Interviewer: How does the starting nanobody sit on its target, a DUF1934 domain-containing protein from the Terrabacteria group?

Target sequence: MKAKIELRVGEQREKVISDGVGFYSKGRLRYFELDQKTKQEVWFDQDKIEIVRKGEVETRLRFRRFGLSSCEVNSQYGCMQVPVRLLKYEIYPLGIYLSYQMNEEDLYHFYWNIEPLG

Starting nanobody: QVQLQESGGGLVQPGGSLRLSCAASGSIRILNTMGWYRQTPGNQRELVATITSYGITNYADSLKGRFTISRENAENTVYLQMNSLKPEDTAIYYCKYVYFEPFADPTEYWGQGTQVTVSS

A model of the two together, with the target as the first chain:
């Protein structure tokens, strides 16, 4: 079904990645980034979330509350596996919060807001 | 910002060897790929070899076996060992540095190039 899907990143939600009409169903989001060319798909439930970004490179993030998390980057330069660690993962009726650490250094904060259109 | 300093080019006879190096400095990101491209007059830059920060290499098919890319972890420096050089390897060799953020397109930096000339 159609929904307005907003994705913001950063500790203060300062960077907008997506803000427009996409599709949501139980445990799944599909939407474009602001350029209307780069696609993201999200599969999620109470225990895990997987995010795939299809742009100039393909990035696949998999987080599990119980088990290993992973990040795979596929590019014209090759495939890289990047260490990630889930810090916090919260699901709300119309939102998702995700924070994680990449390569034991950088912290990331993701905020999804979902507004059904129908 | 990233700065790239190339070195090791020069004149060599056919069958000889050269080792190129490229040091990256500035705002270095740990998720990156470095590599070498080459260009002859009137042609597009072509891939020679790349190496990721996690050690995964990629070579142009025609150059595999003669050229070896390697990387010094602590100094963000990439090397290209070129053996059994042929006149057709004559080109300007450019260092490239690419880094990635999880949800952004890659950012690329190029060196100024170093000339490799293979002639008798």
């Amino acid at each position: 079904m159609k929904a307005k899907i907003e994705l913001r990143v950063g500790e203060q939600r300062e960077k907008v990645i997506s803000d427009g009409v996409g599709f949501y169903s139980k445990g799944r989001l599909r939407y474009f980034e602001l350029d209307q060319k780069t696609k993201q798909e999200v599969w999620f439930d109470q225990d895990k979330i997987e995010i795939v970004r299809k742009g100039e490179v393909e990035t696949r993030l998999r987080f599990r509350r119980f088990g290993l998390s992973s990040c795979e980057v596929n590019s014209q330069y090759g495939c890289m596996q990047v260490p990630v660690r889930l810090l916090k993962y919260e699901i709300y009726p119309l939102g998702i919060y995700l924070s994680y650490q990449m390569n034991e250094e950088d912290l990331y904060h993701f905020y999804w807001n979902i507004e059904p259109l129908g | 910002q990233v700065q790239l300093q190339e070195s090791g080019g020069g004149l060599v006879q056919p069958g000889g060897s050269l080792r190129l190096s490229c040091a990256a400095s500035g705002s270095i990101r740990i998720l990156n790929t470095m590599g070498w491209y080459r260009q002859t007059p009137g042609n597009q830059r072509e891939l020679v070899a790349t190496i990721t920060s996690y050690g995964i290499t990629n070579y142009a098919d025609s150059l595999k076996g003669r050229f070896t890319i390697s990387r010094e972890n602590a100094e963000n420096t990439v090397y290209l060992q070129m053996n059994s050089l042929k006149p057709e390897d004559t080109a300007i060799y450019y260092c490239k540095y690419v880094y990635f953020e999880p949800f952004a397109d890659p950012t690329e930096y190029w060196g100024q190039g170093t000339q490799v000339t293979v002639s008798s």

Designer: The structures and rankings here are all model predictions, with no laboratory measurement behind them. Numbering runs sequentially along each chain, without an antibody scheme. The binder's T33, K96, V98, F100 and E108 surround target Y77, a loop residue, while CDR1 and CDR2 cover target M80. In CDR3, F103 lies against the target's strands and D105 forms a salt bridge with target R53.

Interviewer: What does P102Y+F103W do? P102 touches target M102 and Y108, and F103 meets target Q40, I51, R53, L61 and F110.

Designer: It ranks lower than the starting design, our reference, and has no reliable placement. Two enlarged neighbors may crowd the site.

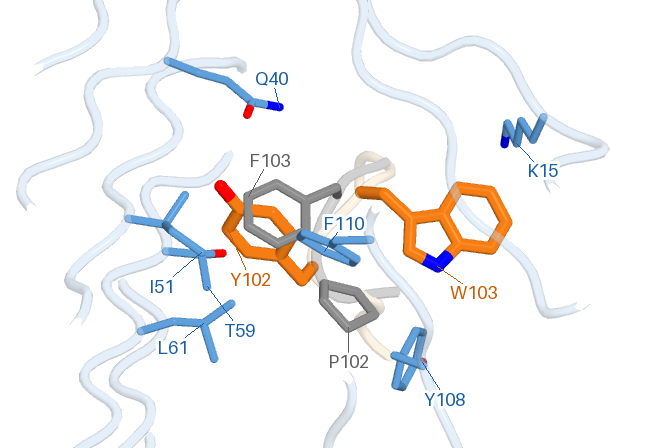
P102Y+F103W near target L61, Y108 and F110, with old side chains gray, new ones orange and target residues blue. In every panel, a dashed line is a polar contact in that particular model; the text follows the consensus of the predictions, so the two can differ.

Interviewer: And I30P+T33D+N58G? I30 touches target N103, T33 touches target Y77, and N58 grazes target Q76 and Y77.

Designer: The predicted effect is negative. The binding geometry becomes uncertain, and any of the substitutions could be responsible.

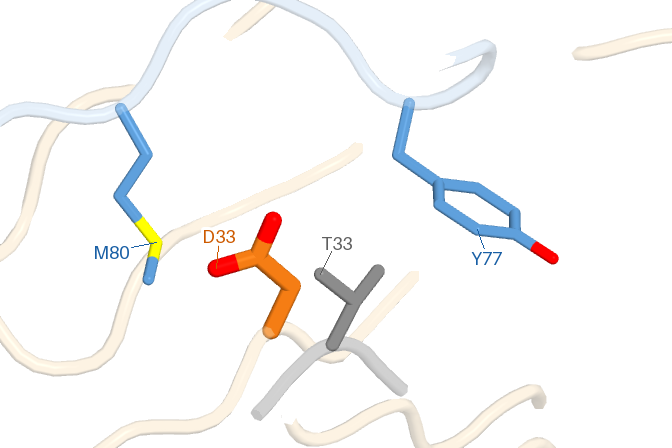
T33D with target Y77 and M80.

Interviewer: What about T33D alone, against that same tyrosine?

Designer: It also ranks lower, without a dependable pose. Burying a carboxylate beside an aromatic ring probably costs hydration that nothing repays.

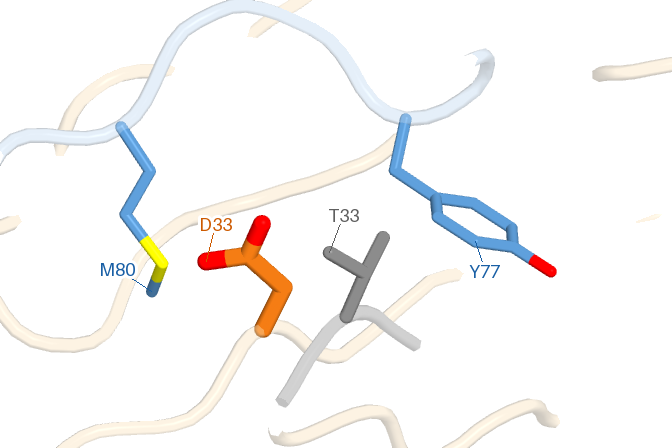
T33D beside target Y77 and M80.

Interviewer: D105N removes a charge that pairs with target R53 but also sits near target E56. How does that balance?

Designer: The ranking is essentially unchanged, so the reference stays. N105 still touches E56, though binder Y54 loses target P83. Losing both an attraction and a repulsion may roughly cancel.

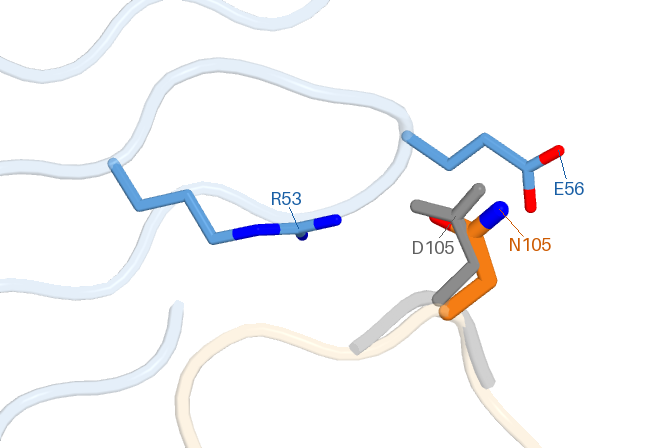
D105N with target R53 and E56.

Interviewer: V98 in CDR3 rests against target Y77. How does V98Y fare?

Designer: Lower than the reference, and the model cannot place it with confidence. A second ring may not fit where valine does.

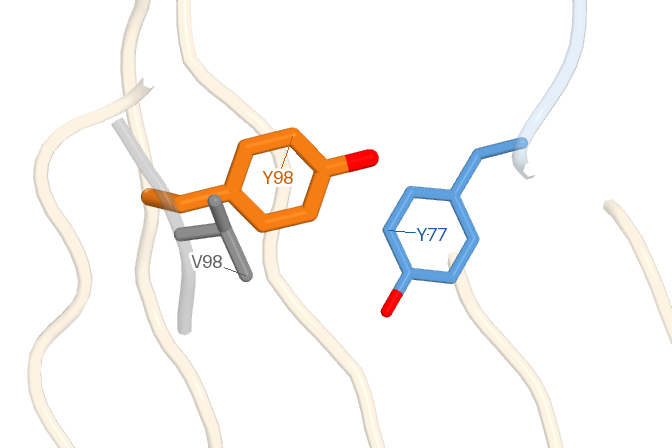
V98Y beside target Y77.

Interviewer: Now take T50I+V98Y+E101I. Besides V98's contact, T50 brushes target Y77, and E101 has no consistent partner.

Designer: The predicted effect is negative, with the placement unresolved. V98Y alone behaves similarly, so we learn little about the isoleucines.

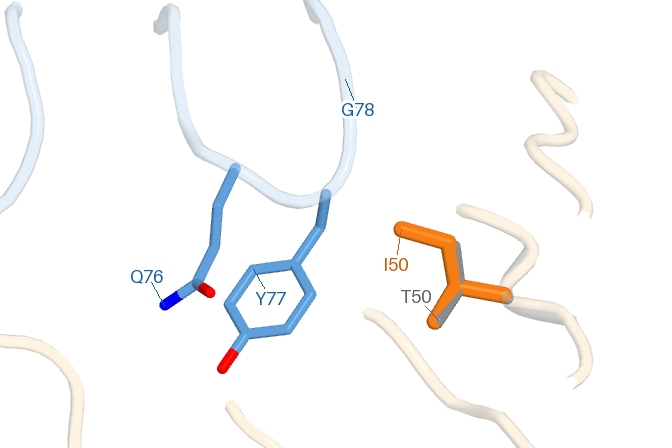
T50I near target Q76, Y77 and G78, overlaid on the earlier design's pose.

Interviewer: What of F100Y+A104M? F100 lies among target V57, S75, Y77 and M80, and A104's backbone hydrogen-bonds to target R53.

Designer: This variant ranks lower and yields no trustworthy arrangement. A hydroxyl in largely nonpolar surroundings could be costly, as could methionine's bulk.

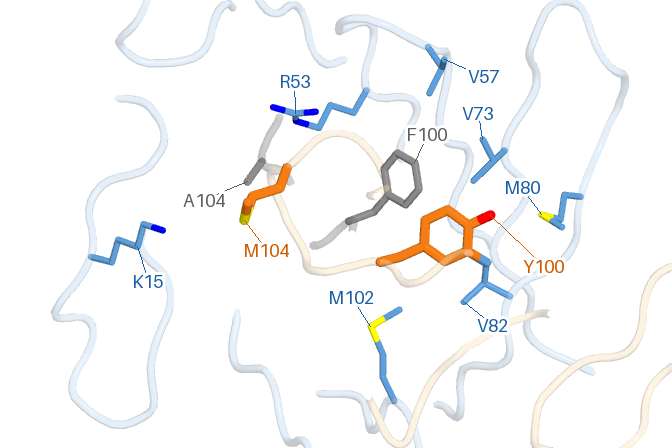
F100Y+A104M with target R53, V57, V73 and M80.

Interviewer: Consider L31P+N58I. L31 in CDR1 contacts target M80 and V82, while N58 in CDR2 only skims target Q76 and Y77.

Designer: The predicted effect is positive, and this becomes the reference. P31 keeps both contacts and I58 settles against Y77. Binder I30 gains a backbone hydrogen bond to target N103, and binder Y54 reaches M80. Proline may steady the loop while isoleucine adds nonpolar cover, but their contributions cannot be separated.

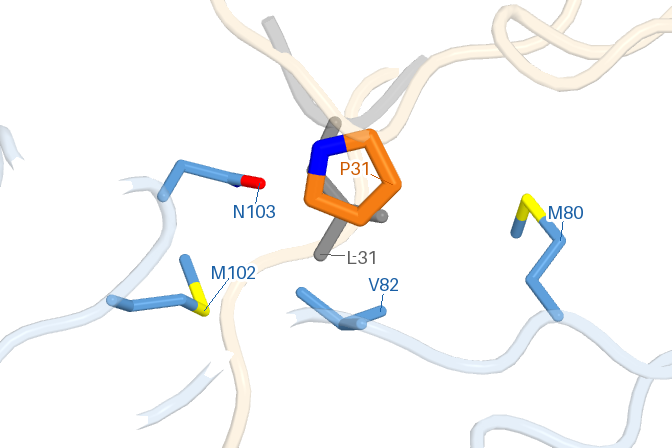
L31P with target M80, V82, M102 and N103.

Interviewer: From there, F100L+D105L? F100 now touches target V57, V73, Y77 and M80. D105 pairs with target R53 and hydrogen-bonds to target E56's backbone.

Designer: It ranks far lower, with no settled pose. Leucine may fill the ring's space poorly at 100, and it cannot form polar bonds at 105.

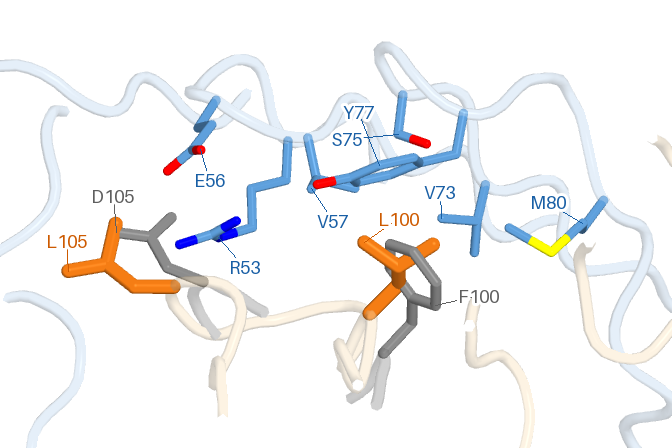
F100L+D105L with target R53, E56, V57, Y77 and M80.

Interviewer: E101I+D105H replaces that same aspartate, plus a glutamate that just reaches target Y108. What follows?

Designer: A strongly negative predicted effect and an uncertain placement. Since asparagine at 105 is tolerated in the starting design, histidine's shape may matter more than the lost charge, though E101I could contribute.

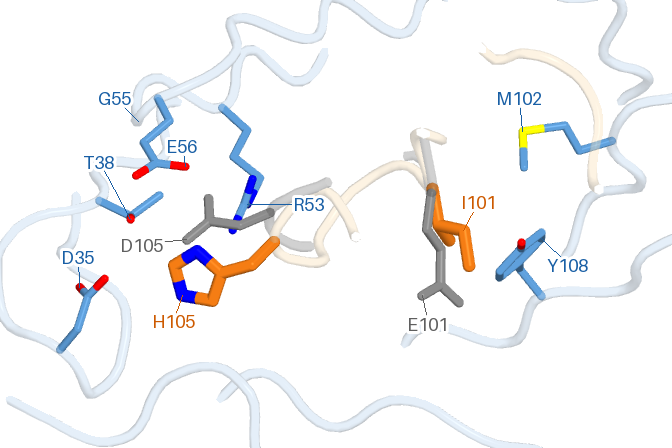
E101I+D105H with target R53, E56 and Y108.

Interviewer: T33 and I58 both lean on target Y77. What happens with T33I+I58V?

Designer: The variant ranks much lower. I33 touches Y77 and target M80, and binder K96 and F100 add contacts, but V58 loses its hold. Shortening 58 or crowding 33 could outweigh those gains.

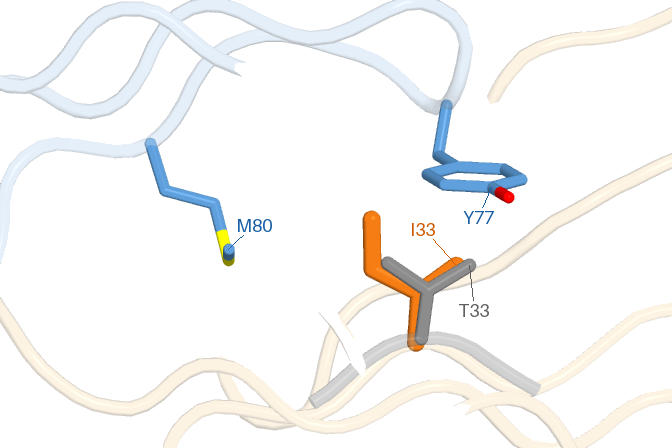
T33I with target Y77 and M80.

Interviewer: And P106W, where the CDR3 proline sits against target E56 and V57?

Designer: The predicted effect is negative. W106 contacts target V57, S75, Y77 and M80, hydrogen-bonding to S75. Meanwhile binder F103 trades target I51, R53 and L61 for K15, I17 and Y108. Tryptophan seems to rearrange the loop, perhaps by removing proline's restraint.

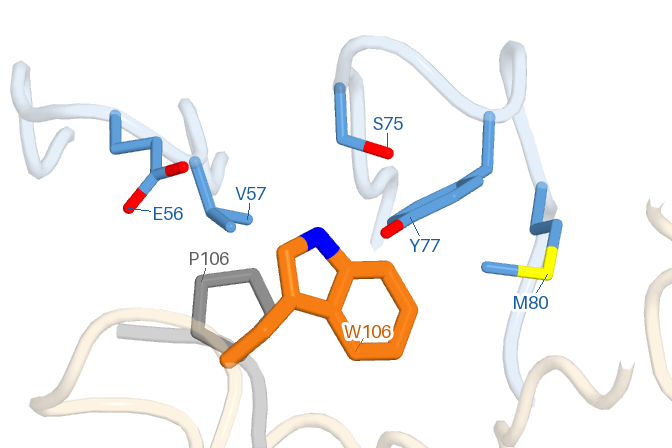
P106W with target E56, V57, S75, Y77 and M80.

Interviewer: F103Y adds a hydroxyl to the ring touching target I51, R53, L61 and F110. How does it rank?

Designer: Far higher, making it the new reference. Y103 keeps F110 but shifts to target V9, K15, I17 and Y108, hydrogen-bonding to K15 and, through its backbone, to R53. Binder R29 also gains a hydrogen bond to target Y108. Tyrosine probably suits this patch by combining a broad ring with a polar tip.

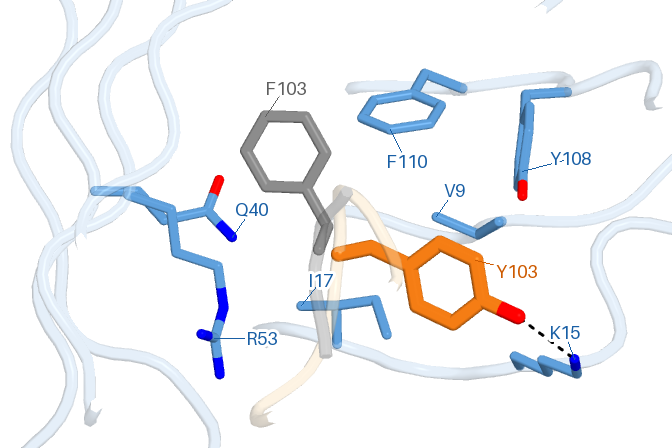
F103Y with target V9, K15, I17, Y108 and F110.

Interviewer: What about T33V+Y54V+E101L? T33 touches target Y77. Y54 contacts target M80 and P83 and hydrogen-bonds to target N103. E101 grazes target T59 and Y108.

Designer: The predicted effect is positive, so these substitutions carry forward. V33 keeps Y77, V54 keeps only M80, L101 lies against Y108, and binder P102 gains target F110. Binder I30 and Y103 lose their hydrogen bonds, which suggests Y103's value goes beyond those bonds. Better nonpolar fit may explain the gain, though no single substitution can be credited.

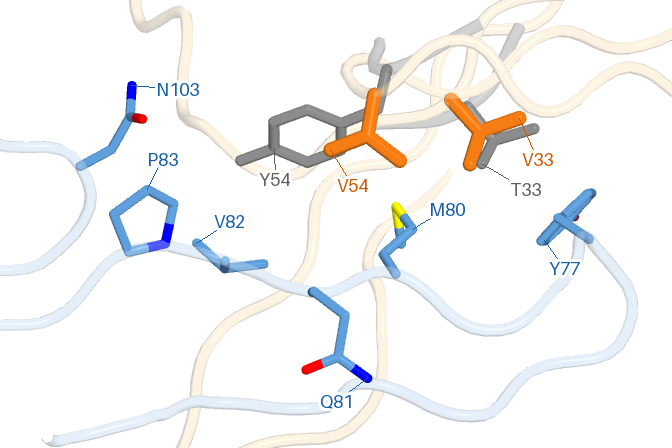
T33V+Y54V with target Y77, M80, P83 and N103.

Interviewer: T50 in CDR2 now sits against target Y77. What does T50L do?

Designer: It ranks lower. L50 still touches Y77, but binder T52 no longer does, so the larger side chain may displace its neighbor.

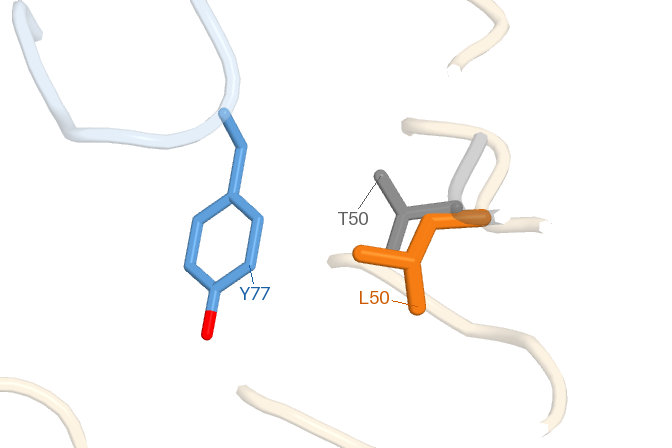
T50L beside target Y77.

Interviewer: And V33A+L101I+P102N? V33 contacts target Y77, L101 target Y108, and P102 target M102, Y108 and F110.

Designer: Here the predicted effect is negative. A33 retains Y77, but I101 hardly reaches Y108. N102 exchanges proline's partners for target L61 and a hydrogen bond to target Y100, which may not repay the lost nonpolar contact.

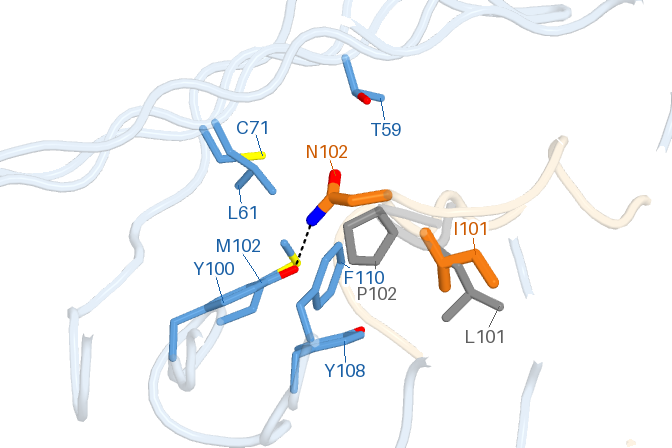
L101I+P102N with target L61, Y100, M102, Y108 and F110.

Interviewer: Y103G removes the side chain lying on target V9, K15, I17, Y108 and F110. What is the result?

Designer: It ranks far lower. G103 merely brushes target R53, and binder L101 and P102 lose target Y108 and F110 respectively, although binder I30 regains its hydrogen bond. The ring appears to anchor its neighbors too.

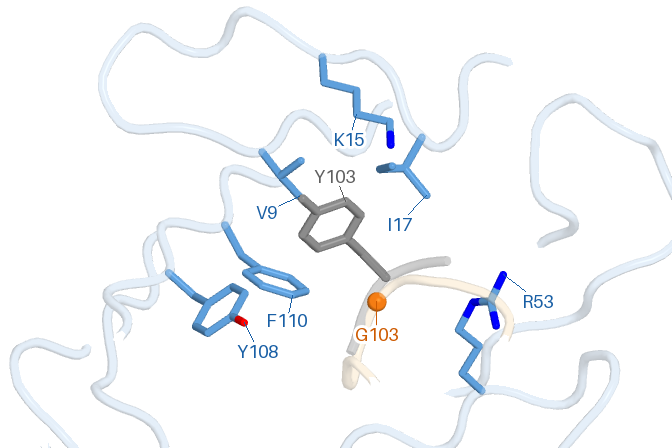
Y103G with target V9, K15, I17, R53, Y108 and F110.

Interviewer: How about V33R+Y103D+P106L? V33 meets target Y77, Y103 covers that same patch, and P106 touches target E56 and V57.

Designer: The predicted effect is strongly negative, and no convincing pose emerges. Charges at two largely nonpolar contacts are a plausible cause, along with the lost ring and proline.

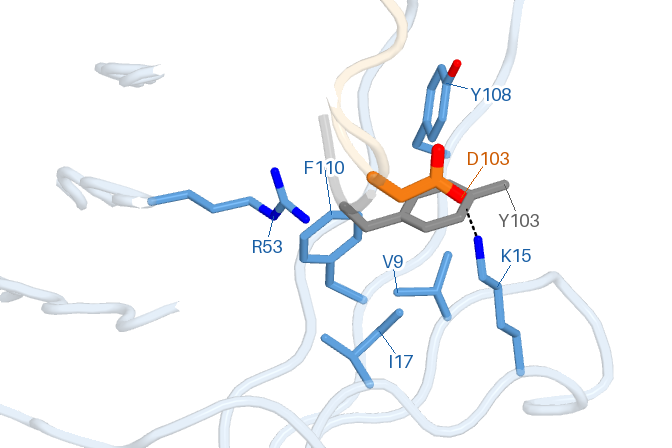
Y103D with target V9, K15, I17, R53, Y108 and F110.

Interviewer: Which design comes out best overall?

Designer: The one carrying L31P+T33V+Y54V+N58I+E101L+F103Y. It ranks far higher than the start, and its predicted interface is confident.

Final nanobody: QVQLQESGGGLVQPGGSLRLSCAASGSIRIPNVMGWYRQTPGNQRELVATITSVGITIYADSLKGRFTISRENAENTVYLQMNSLKPEDTAIYYCKYVYFLPYADPTEYWGQGTQVTVSS

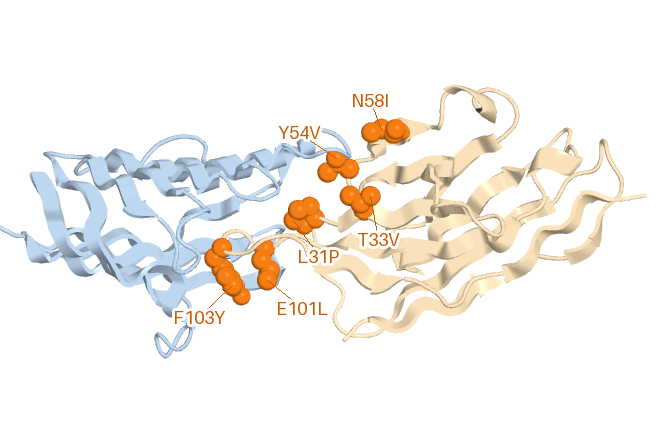
The whole final complex, with the target pale blue, the binder pale orange and side chains differing from the start as orange spheres.

Interviewer: So what does this target want from a binder?

Designer: The predictions favor a closely fitted, mostly nonpolar surround for target Y77 and M80. On the binder, that means proline at 31, compact uncharged residues at 33, 50 and 98, isoleucine at 58 and phenylalanine at 100, with K96 hydrogen-bonding to Y77.

On the target's strands, they most clearly favor tyrosine at binder position 103, supported by L101 and P102 against target Y108 and F110. Beside target R53 and E56, they favor keeping the binder's A104 and P106, with a small polar residue at 105.

They argue against charge at 33, extra bulk at 50, 98 or 106, and losing the ring at 103. Preferences drawn from combined substitutions are less certain, and added contacts alone do not ensure stronger predicted binding.